Scientist: The target is a HAD-IA family hydrolase from Streptomyces, possibly just one domain of it: MSWSTPTTDRLEVQAAVTTTALPGALHFLESLPRDRWAVVTSGVTVLARARLRAAGLPTPPVLITADEVSHGKPAPDGYRMAAEKLGFAPARTVVFEDSTAGAKAGAAAGATVIGVGQRGLATDATIVVRDLRGLTWHDGVLSLAAADLLRC

The starting minibinder is: MPLFDEAEMSRELRDLARRRGRPATADDVIAVLLAHDERARRQGEPPRIKYERGRLYLNPDGEPPLAVVRLR

The predicted pose of the binder on its target:
Amino acid sequence: MSWSTPTTDRLEVQAAVTTTALPGALHFLESLPRDRWAVVTSGVTVLARARLRAAGLPTPPVLITADEVSHGKPAPDGYRMAAEKLGFAPARTVVFEDSTAGAKAGAAAGATVIGVGQRGLATDATIVVRDLRGLTWHDGVLSLAAADLLRC
Amino acid sequence: MPLFDEAEMSRELRDLARRRGRPATADDVIAVLLAHDERARRQGEPPRIKYERGRLYLNPDGEPPLAVVRLR
């Protein structure tokens, strides 16, 4: 038995595959236009696909995996690549993150970062939401219920 | 240009909490964001943040933000 695999985030991704999607994730992602969202993950493609399937989430129009970037989070590379593949400047993007490294990556790319869940409170994100249930996207406008904001 | 500068907003929230002697609340976050947006508008920037009837609206001029979601 060997744990000398090439990626150090194998255990982290494994734990994430056993986790359910955040409340409201499916509904929110389904409300987005098909060409307006991406997933950026520290996992390799095979594991990312397994996570999406296990969580019951739709196939993202753009999926950026650890295989595809030169520098992982907190470097901005993944979020910049996602924006590029979707045809938007990174400053026009909103990143949802629950980790310090991911939030730093989003901010370094120039995106607006929204922290998610209690773990999001440990990030530098100004806006932190309890979960994704209160989010809606309509005509390019993202809205959220004030009741879902977590305290800094 | 992002909707707001994260470092600036975080500093303003920490400063507010310090002045009041209590943790920042959700209402404080909304107030700081709206004040930031008002300052930017006075300097010629388009409105990017609106608050109505308990909802916060980001990018109200309707140009599409990319929603980028971390896979948990």

No binder here has been made or tested; all structures and binding effects are predictions.

The first candidate is Pro2→Ile + Asn59→Asp. In the binder's loops, Pro2 grazes the target's Ala91, Gly110 and Thr112, and Asn59 hydrogen-bonds to the target's Gly140 backbone. Is binding lower or higher?

Colleague: Neither; predicted binding is essentially the same, so the start remains the running best. Ile2 grazes the same residues, and Asp59 has no steady contact, suggesting that hydrogen bond is dispensable.

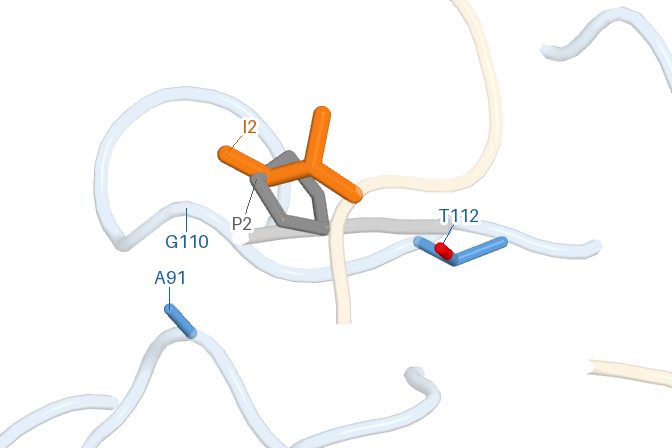
Pro2→Ile near Ala91, Gly110 and Thr112, with the old side chain gray, the new one orange and target residues blue. Here and below, any dashes link polar atoms that lie close in one sampled model; the text follows the consensus of the predictions, so the two can differ.

Scientist: How would the binder fare with Met9→Leu + Tyr51→Ile + Pro64→Glu? Met9, in the first helix, lies against the target's Thr126, Tyr51 in the first strand against Ala146, and loop residue Pro64 against Arg36.

Colleague: Likely on par, so it isn't adopted. Leu9 keeps Thr126, Ile51 loses steady contact, and Glu64 only brushes Arg92. The lost contacts seem to matter little here.

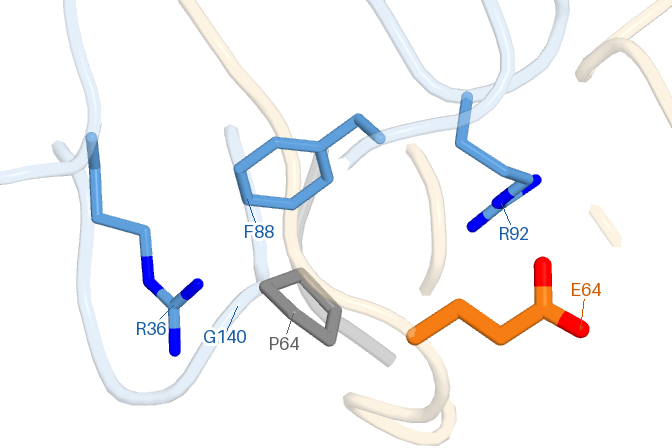
Pro64→Glu with the target's Arg36, Phe88, Arg92 and Gly140.

Scientist: Does the binder hold on differently with Glu6→Gln + Ala24→Glu + Pro64→Glu? Glu6, in the first helix, hydrogen-bonds to the target's Val113 and Thr126. Loop residue Ala24 skims Arg151 and Cys152, and Pro64 meets Arg36.

Colleague: Not really; the predicted hold is as before, and the start stays. Gln6 keeps only the Val113 bond. Neither new glutamate forms a salt bridge, despite nearby target arginines.

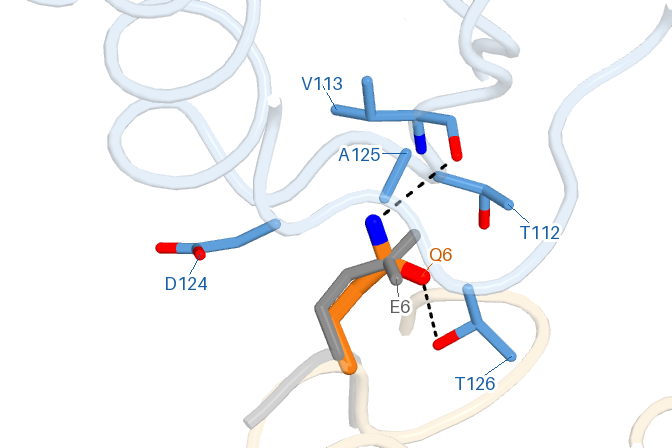
Glu6→Gln with the target's Thr112, Val113 and Thr126.

Scientist: Does Ala24→Gln + Leu33→Met + Leu56→Lys cost us anything? Ala24 hardly touches the target. Leu33, in the second helix, rests on its Thr126 and Ile127, while Leu56, in the second strand, packs and pairs backbones with Leu144.

Colleague: Yes, predicted binding falls sharply, and we drop it. No reliable bound arrangement emerges, so there are no new contacts to read. A charge against nonpolar Leu144 is a plausible cause, but isn't tested alone.

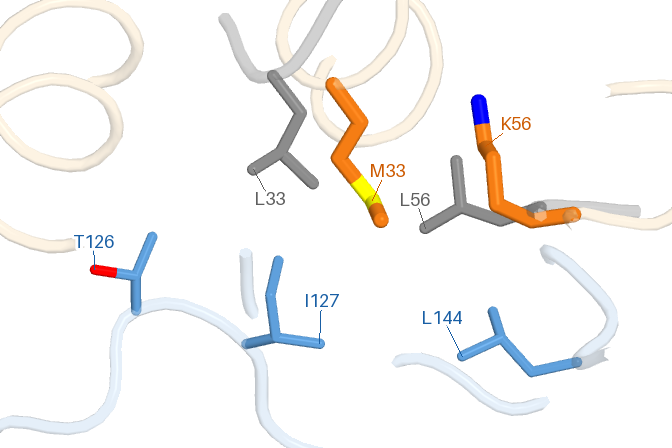
Leu56→Lys and Leu33→Met with the target's Thr126, Ile127 and Leu144.

Scientist: What is the net effect of Ala67→Ile + Val68→Ile? Both sit in the binder's third strand. Ala67 touches the target's Leu32 and pairs backbones with Arg36 and Ala38. Val68 touches Val40, Tyr79 and Val95, and pairs with Val94 and Phe96.

Colleague: A predicted net gain, making this the running best. The pairing survives, Ile67 adds Phe28, Trp37, Phe96 and Trp137, and Ile68 adds Thr93. Isoleucine suits strands, and its extra bulk probably fills nonpolar space on both faces of this one.

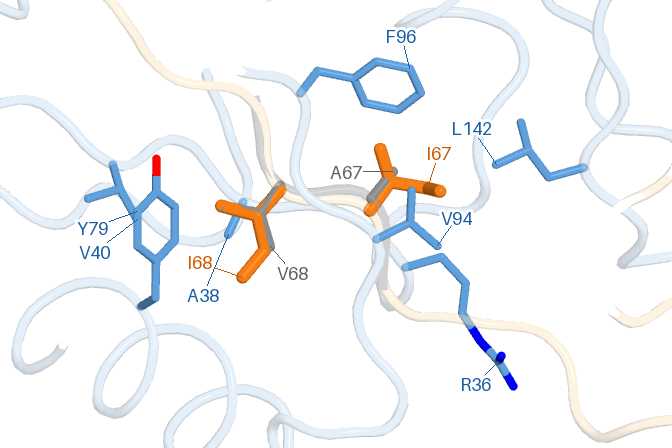
Ala67→Ile and Val68→Ile with the target's Arg36, Ala38, Val40, Tyr79, Val94 and Phe96.

Scientist: Is binding lower or higher after Glu6→Gln + Arg70→Ala + Arg72→Gln? Glu6 bonds to the target's Thr126. Arg70, in the third strand, forms salt bridges with Glu97 and Asp98 but sits near Lys73. Terminal Arg72 bridges to Asp98 but lies against Arg119.

Colleague: Higher, by prediction, and all three carry forward. Gln6 bonds to Val113 and Thr126, Ala70 keeps its backbone pairing with Phe96, and Gln72 hydrogen-bonds to Asp98 and Arg119. Relief from like-charge repulsion may outweigh the lost salt bridges, though no single mutation can be credited.

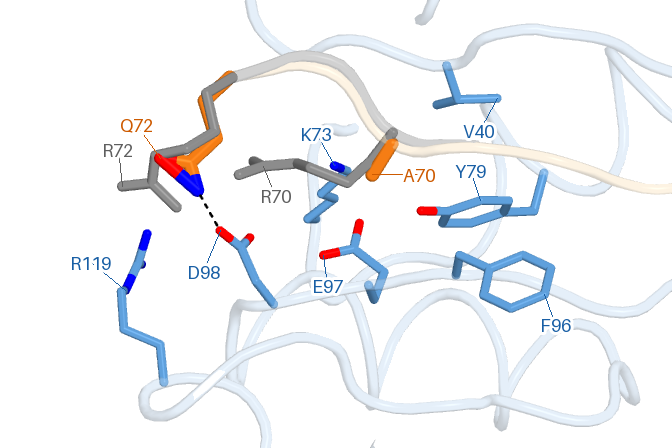
Arg70→Ala and Arg72→Gln with the target's Lys73, Glu97, Asp98 and Arg119.

Scientist: How would Gln6→Arg + Pro64→Lys + Leu66→Asn compare with the running best? Gln6 has those hydrogen bonds, and Pro64 touches the target's Arg36, Trp137 and Gly140. Leu66, just before the third strand, nestles among residues including Trp37, Ala83, Leu86 and Phe88.

Colleague: Likely far worse, so it is set aside. Arg6 trades its bonds for a salt bridge with Asp124, and Lys64 keeps only Gly140. Asn66 bonds to Arg36 but packs only against Phe88, suggesting this greasy patch suits a polar group poorly.

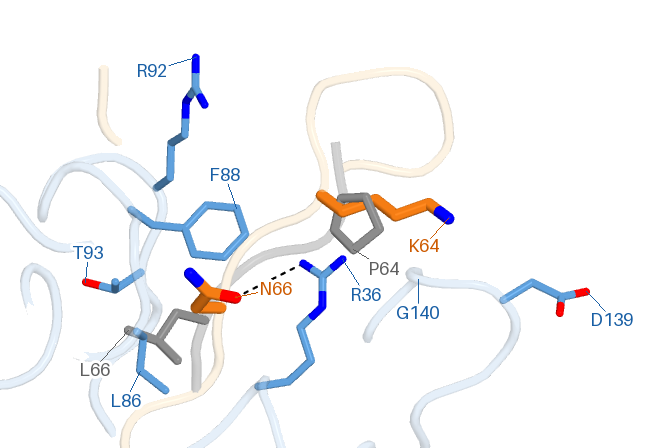
Leu66→Asn and Pro64→Lys with the target's Arg36, Leu86, Phe88 and Gly140.

Scientist: Does Ile67→Ala + Ile68→Ala change the hold? Ile67 sits among the target's Phe28, Leu32, Phe96 and Trp137, and Ile68 among Val40, Tyr79, Thr93 and Val95.

Colleague: Yes, it loses much of its predicted hold, and the isoleucines stay. The strand slips by one residue: Ala67 pairs where Leu66 did, and Ala68 where Ile67 did. The large side chains probably set the strand's register.

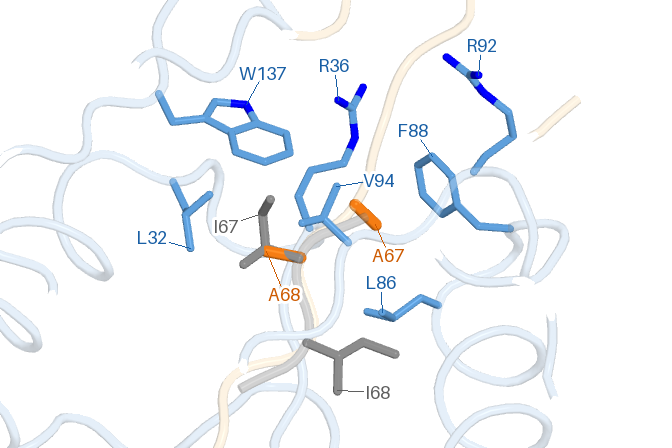
Ile67→Ala and Ile68→Ala with the target's Leu32, Arg36, Phe88, Val94 and Trp137.

Scientist: Is there a cost to Glu63→Arg + Pro64→Ala + Gln72→Pro? Loop residue Glu63 brushes the target's Arg92, Pro64 contacts Arg36, Arg92, Trp137 and Gly140, and Gln72 bonds to Asp98 and Arg119.

Colleague: Yes, some predicted binding is lost, and the running best stands. Arg63 puts a positive charge beside Arg92, Ala64 stops packing against Arg36, and Pro72 gives up both those hydrogen bonds. Each could contribute.

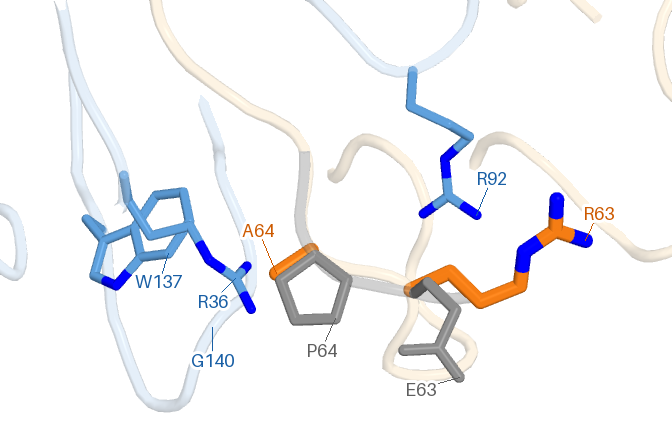
Pro64→Ala and Glu63→Arg with the target's Arg36, Arg92, Trp137 and Gly140.

Scientist: What is the net effect of Met9→Ala + Pro65→Leu + Leu66→Pro? Met9 touches the target's Thr126, loop residue Pro65 touches Val94 and Trp137, and Leu66 fills the patch around Leu86 and Phe88.

Colleague: A net gain in modelled binding, and this becomes the running best. Ala9 keeps Thr126, and Leu65 lies against Arg92 and Val94. Pro66 retains Leu86 and Phe88 but loses Trp37, Ala83 and the Arg92 backbone bond. The contacts don't readily explain the gain; perhaps proline here shapes the entry into the strand.

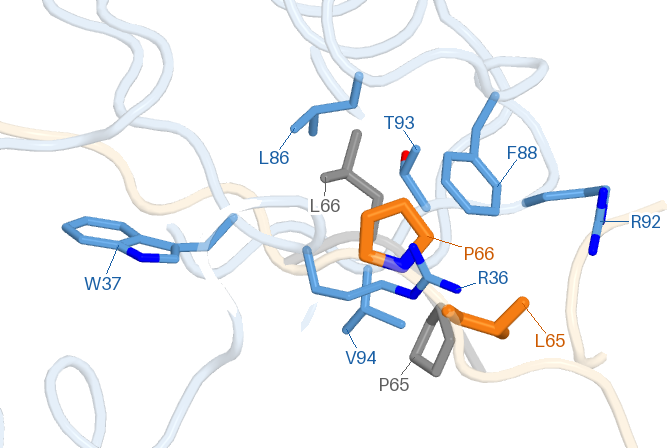
Leu66→Pro and Pro65→Leu with the target's Arg36, Leu86, Phe88, Arg92 and Val94.

Scientist: Is binding lower or higher after Gln6→Met + Arg55→Asn + Tyr57→Leu? Gln6 bonds to the target's Ala111, Val113 and Thr126. In the second strand, Arg55 bonds to Gly134, Thr136 and Ser143, and Tyr57 covers Val141 and Ser143.

Colleague: Much lower, as predicted here, so none is kept. Leu57 retains both contacts, but Met6 loses the Ala111 and Val113 bonds, and Asn55 is apparently too short to reach arginine's partners. Losing those hydrogen bonds is the likely reason.

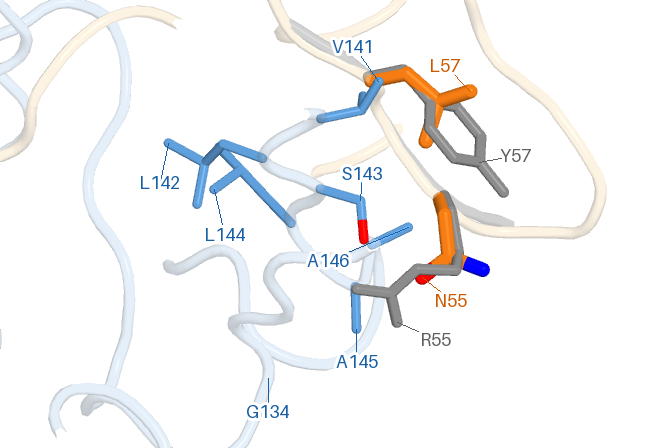
Arg55→Asn and Tyr57→Leu with the target's Gly134, Val141, Ser143 and Leu144.

Scientist: How would the binder fare with Leu65→Tyr + Ile67→Gln + Gln72→Phe? Leu65 touches the target's Arg92 and Val94, Ile67 occupies the pocket by Phe28 and Phe96, and Gln72 bonds to Arg51 and Asp98.

Colleague: Likely far worse, and we leave it. The binder shifts, and all three new residues only skim the target. Polar glutamine probably fits that nonpolar pocket badly, though the bulky aromatics may also interfere.

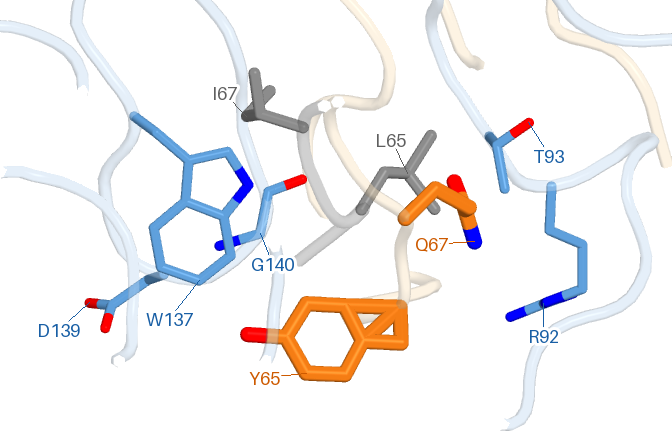
Ile67→Gln and Leu65→Tyr near the target's Arg92, Trp137 and Gly140, with the old binder overlaid on the new pose.

Scientist: Does it hold on differently with Ala9→Lys + Ala24→Arg + Glu63→Lys? Ala9 touches the target's Thr126, Ala24 grazes Arg151, and Glu63 grazes Arg36 and Phe88.

Colleague: Yes, the computed hold is far weaker, so nothing carries forward. Lys9 keeps Thr126, Arg24 bonds to its backbone and touches Cys152, and Lys63 brushes Arg92. These contacts don't explain the drop, though added positive charge near target arginines might.

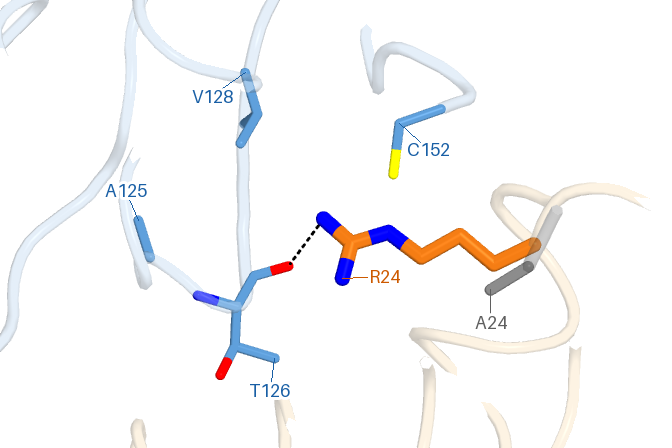
Ala24→Arg with the target's Ala125, Thr126, Val128 and Cys152.

Scientist: Does Leu33→Ala + Pro60→Glu cost anything? Leu33 rests on the target's Ile127, and loop residue Pro60 just reaches Val141.

Colleague: Yes, a great deal of predicted binding, so both are discarded. Neither new residue makes steady contact. Alanine may leave a gap by Ile127, and removing proline may loosen the loop.

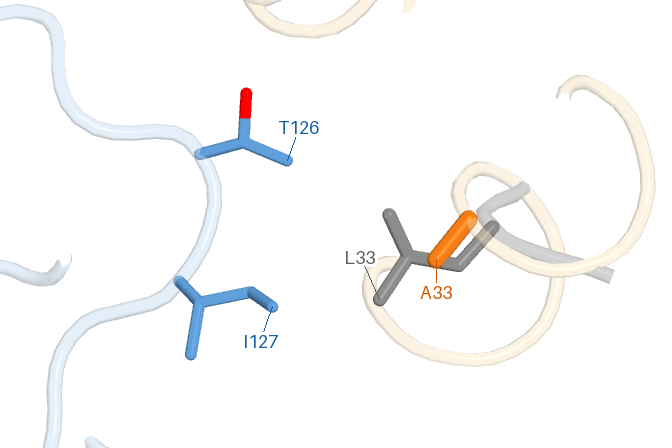
Leu33→Ala with the target's Thr126 and Ile127.

Scientist: What is the net effect of Pro60→Gln + Leu65→Pro? Pro60 skims the target's Val141, and Leu65 meets Arg92 and Val94.

Colleague: A large predicted loss; the running best stands. Gln60 still skims Val141, Pro65 trades Arg92 for Trp137, and the binder's Pro66 loses Leu86. Earlier designs had Pro65 beside Leu66, so the trouble may be three consecutive prolines, or again the loss of Pro60.

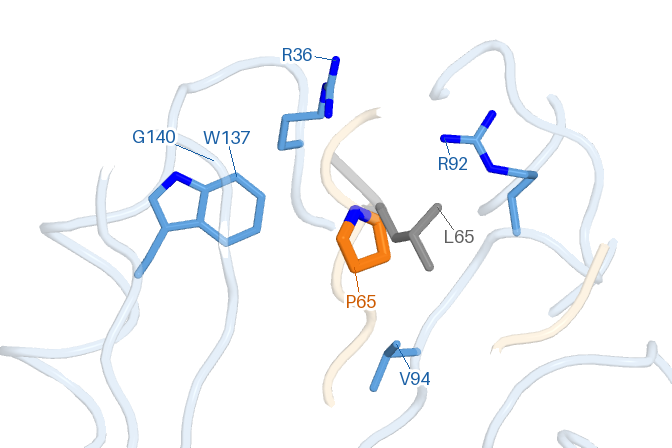
Leu65→Pro with the target's Arg92, Val94 and Trp137.

Scientist: Is binding lower or higher after Pro23→Leu + Ile30→Val + Tyr51→Val? Loop residue Pro23 touches the target's Cys152, Ile30 in the second helix touches Leu149, and Tyr51 touches Ala146.

Colleague: Lower in the prediction, so it isn't kept. Leu23 adds Arg151, but Val30 only grazes Leu149 and Val51 has no steady contact. Ile51 lost that contact in a candidate that came out level, so position 30 or 23 may matter more.

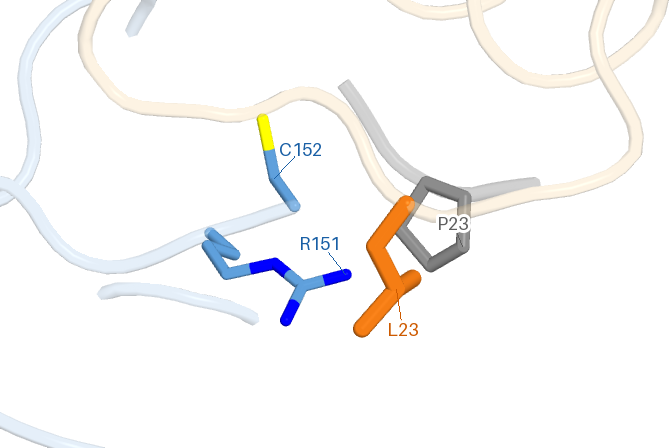
Pro23→Leu with the target's Arg151 and Cys152.

Scientist: How would Gln6→Val + Ala26→Tyr + Ala70→Arg fare? Gln6 bonds to the target's Ala111, Val113 and Thr126, Ala26 in the second helix touches Leu149, and Ala70 lies against Glu97.

Colleague: Likely far worse, and we pass on it. Val6 touches Asp124 and Ala125 without hydrogen bonding, and Tyr26 adds Ala146. Arg70 regains its salt bridges, along with its proximity to Lys73. That repulsion and the lost Gln6 bonds may outweigh the added contacts.

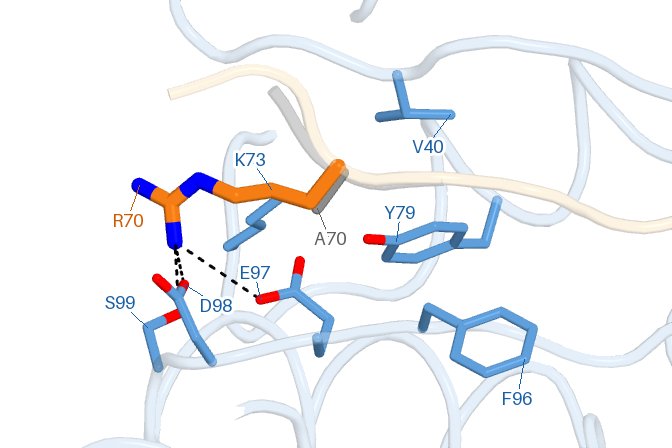
Ala70→Arg with the target's Lys73, Glu97, Asp98 and Ser99.

Scientist: Does Ile68→Lys + Leu71→Glu change the hold? Ile68 sits among residues including the target's Val40, Tyr79 and Val95. Leu71, just past the strand, fits among Val39, Thr41, Ala48, Arg51 and Leu52.

Colleague: Yes, much of the predicted hold goes, and neither is adopted. Both residues lose all steady contact, probably because burying charges in largely nonpolar pockets is costly.

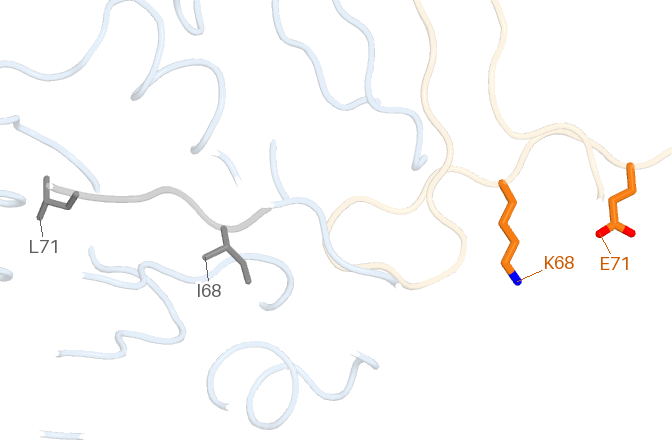
Ile68→Lys and Leu71→Glu, with the old binder overlaid on the new pose and no target residue close enough to draw.

Scientist: Which design is best overall?

Colleague: The one carrying Glu6→Gln + Met9→Ala + Pro65→Leu + Leu66→Pro + Ala67→Ile + Val68→Ile + Arg70→Ala + Arg72→Gln. It is predicted to bind far better than the start, with a confidently modelled interface: MPLFDQAEASRELRDLARRRGRPATADDVIAVLLAHDERARRQGEPPRIKYERGRLYLNPDGEPLPIIVALQ

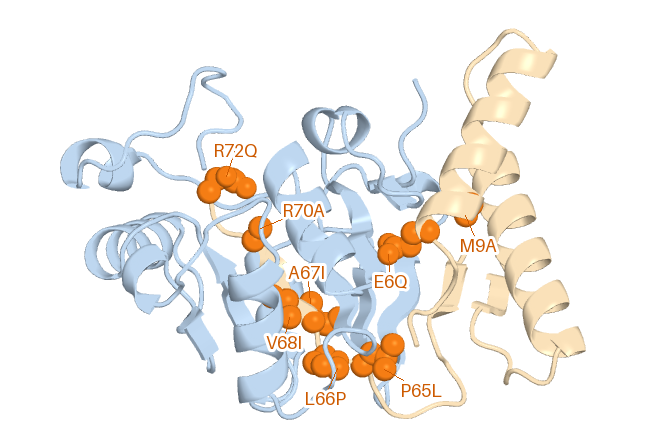
The final complex, with the target pale blue, the binder pale orange and side chains that differ from the start as orange spheres.

Scientist: What does this target want from a binder?

Colleague: The predictions favor a strand that pairs with the target's backbone on both sides, along Arg36 to Val40 and Val94 to Phe96. Its anchors are large nonpolar binder residues, Ile67, Ile68 and Leu71, with Leu65 and Pro66 leading in. Uncharged Ala70 and Gln72 suit the mixed charges around the target's Lys73, Asp98 and Arg119.

They also favor a second strand paired along the target's Leu142 to Ala146, with nonpolar Leu56 and a long hydrogen-bond donor, Arg55. In the binder's helices, Gln6 supplies hydrogen bonds, while Ile30 and Leu33 cover the target's Leu149 and Ile127.

The predictions argue against shrinking the anchors or making them polar, putting positive charge at binder position 63, and replacing Pro60. Since mutations always came in groups, each single-position preference remains an inference.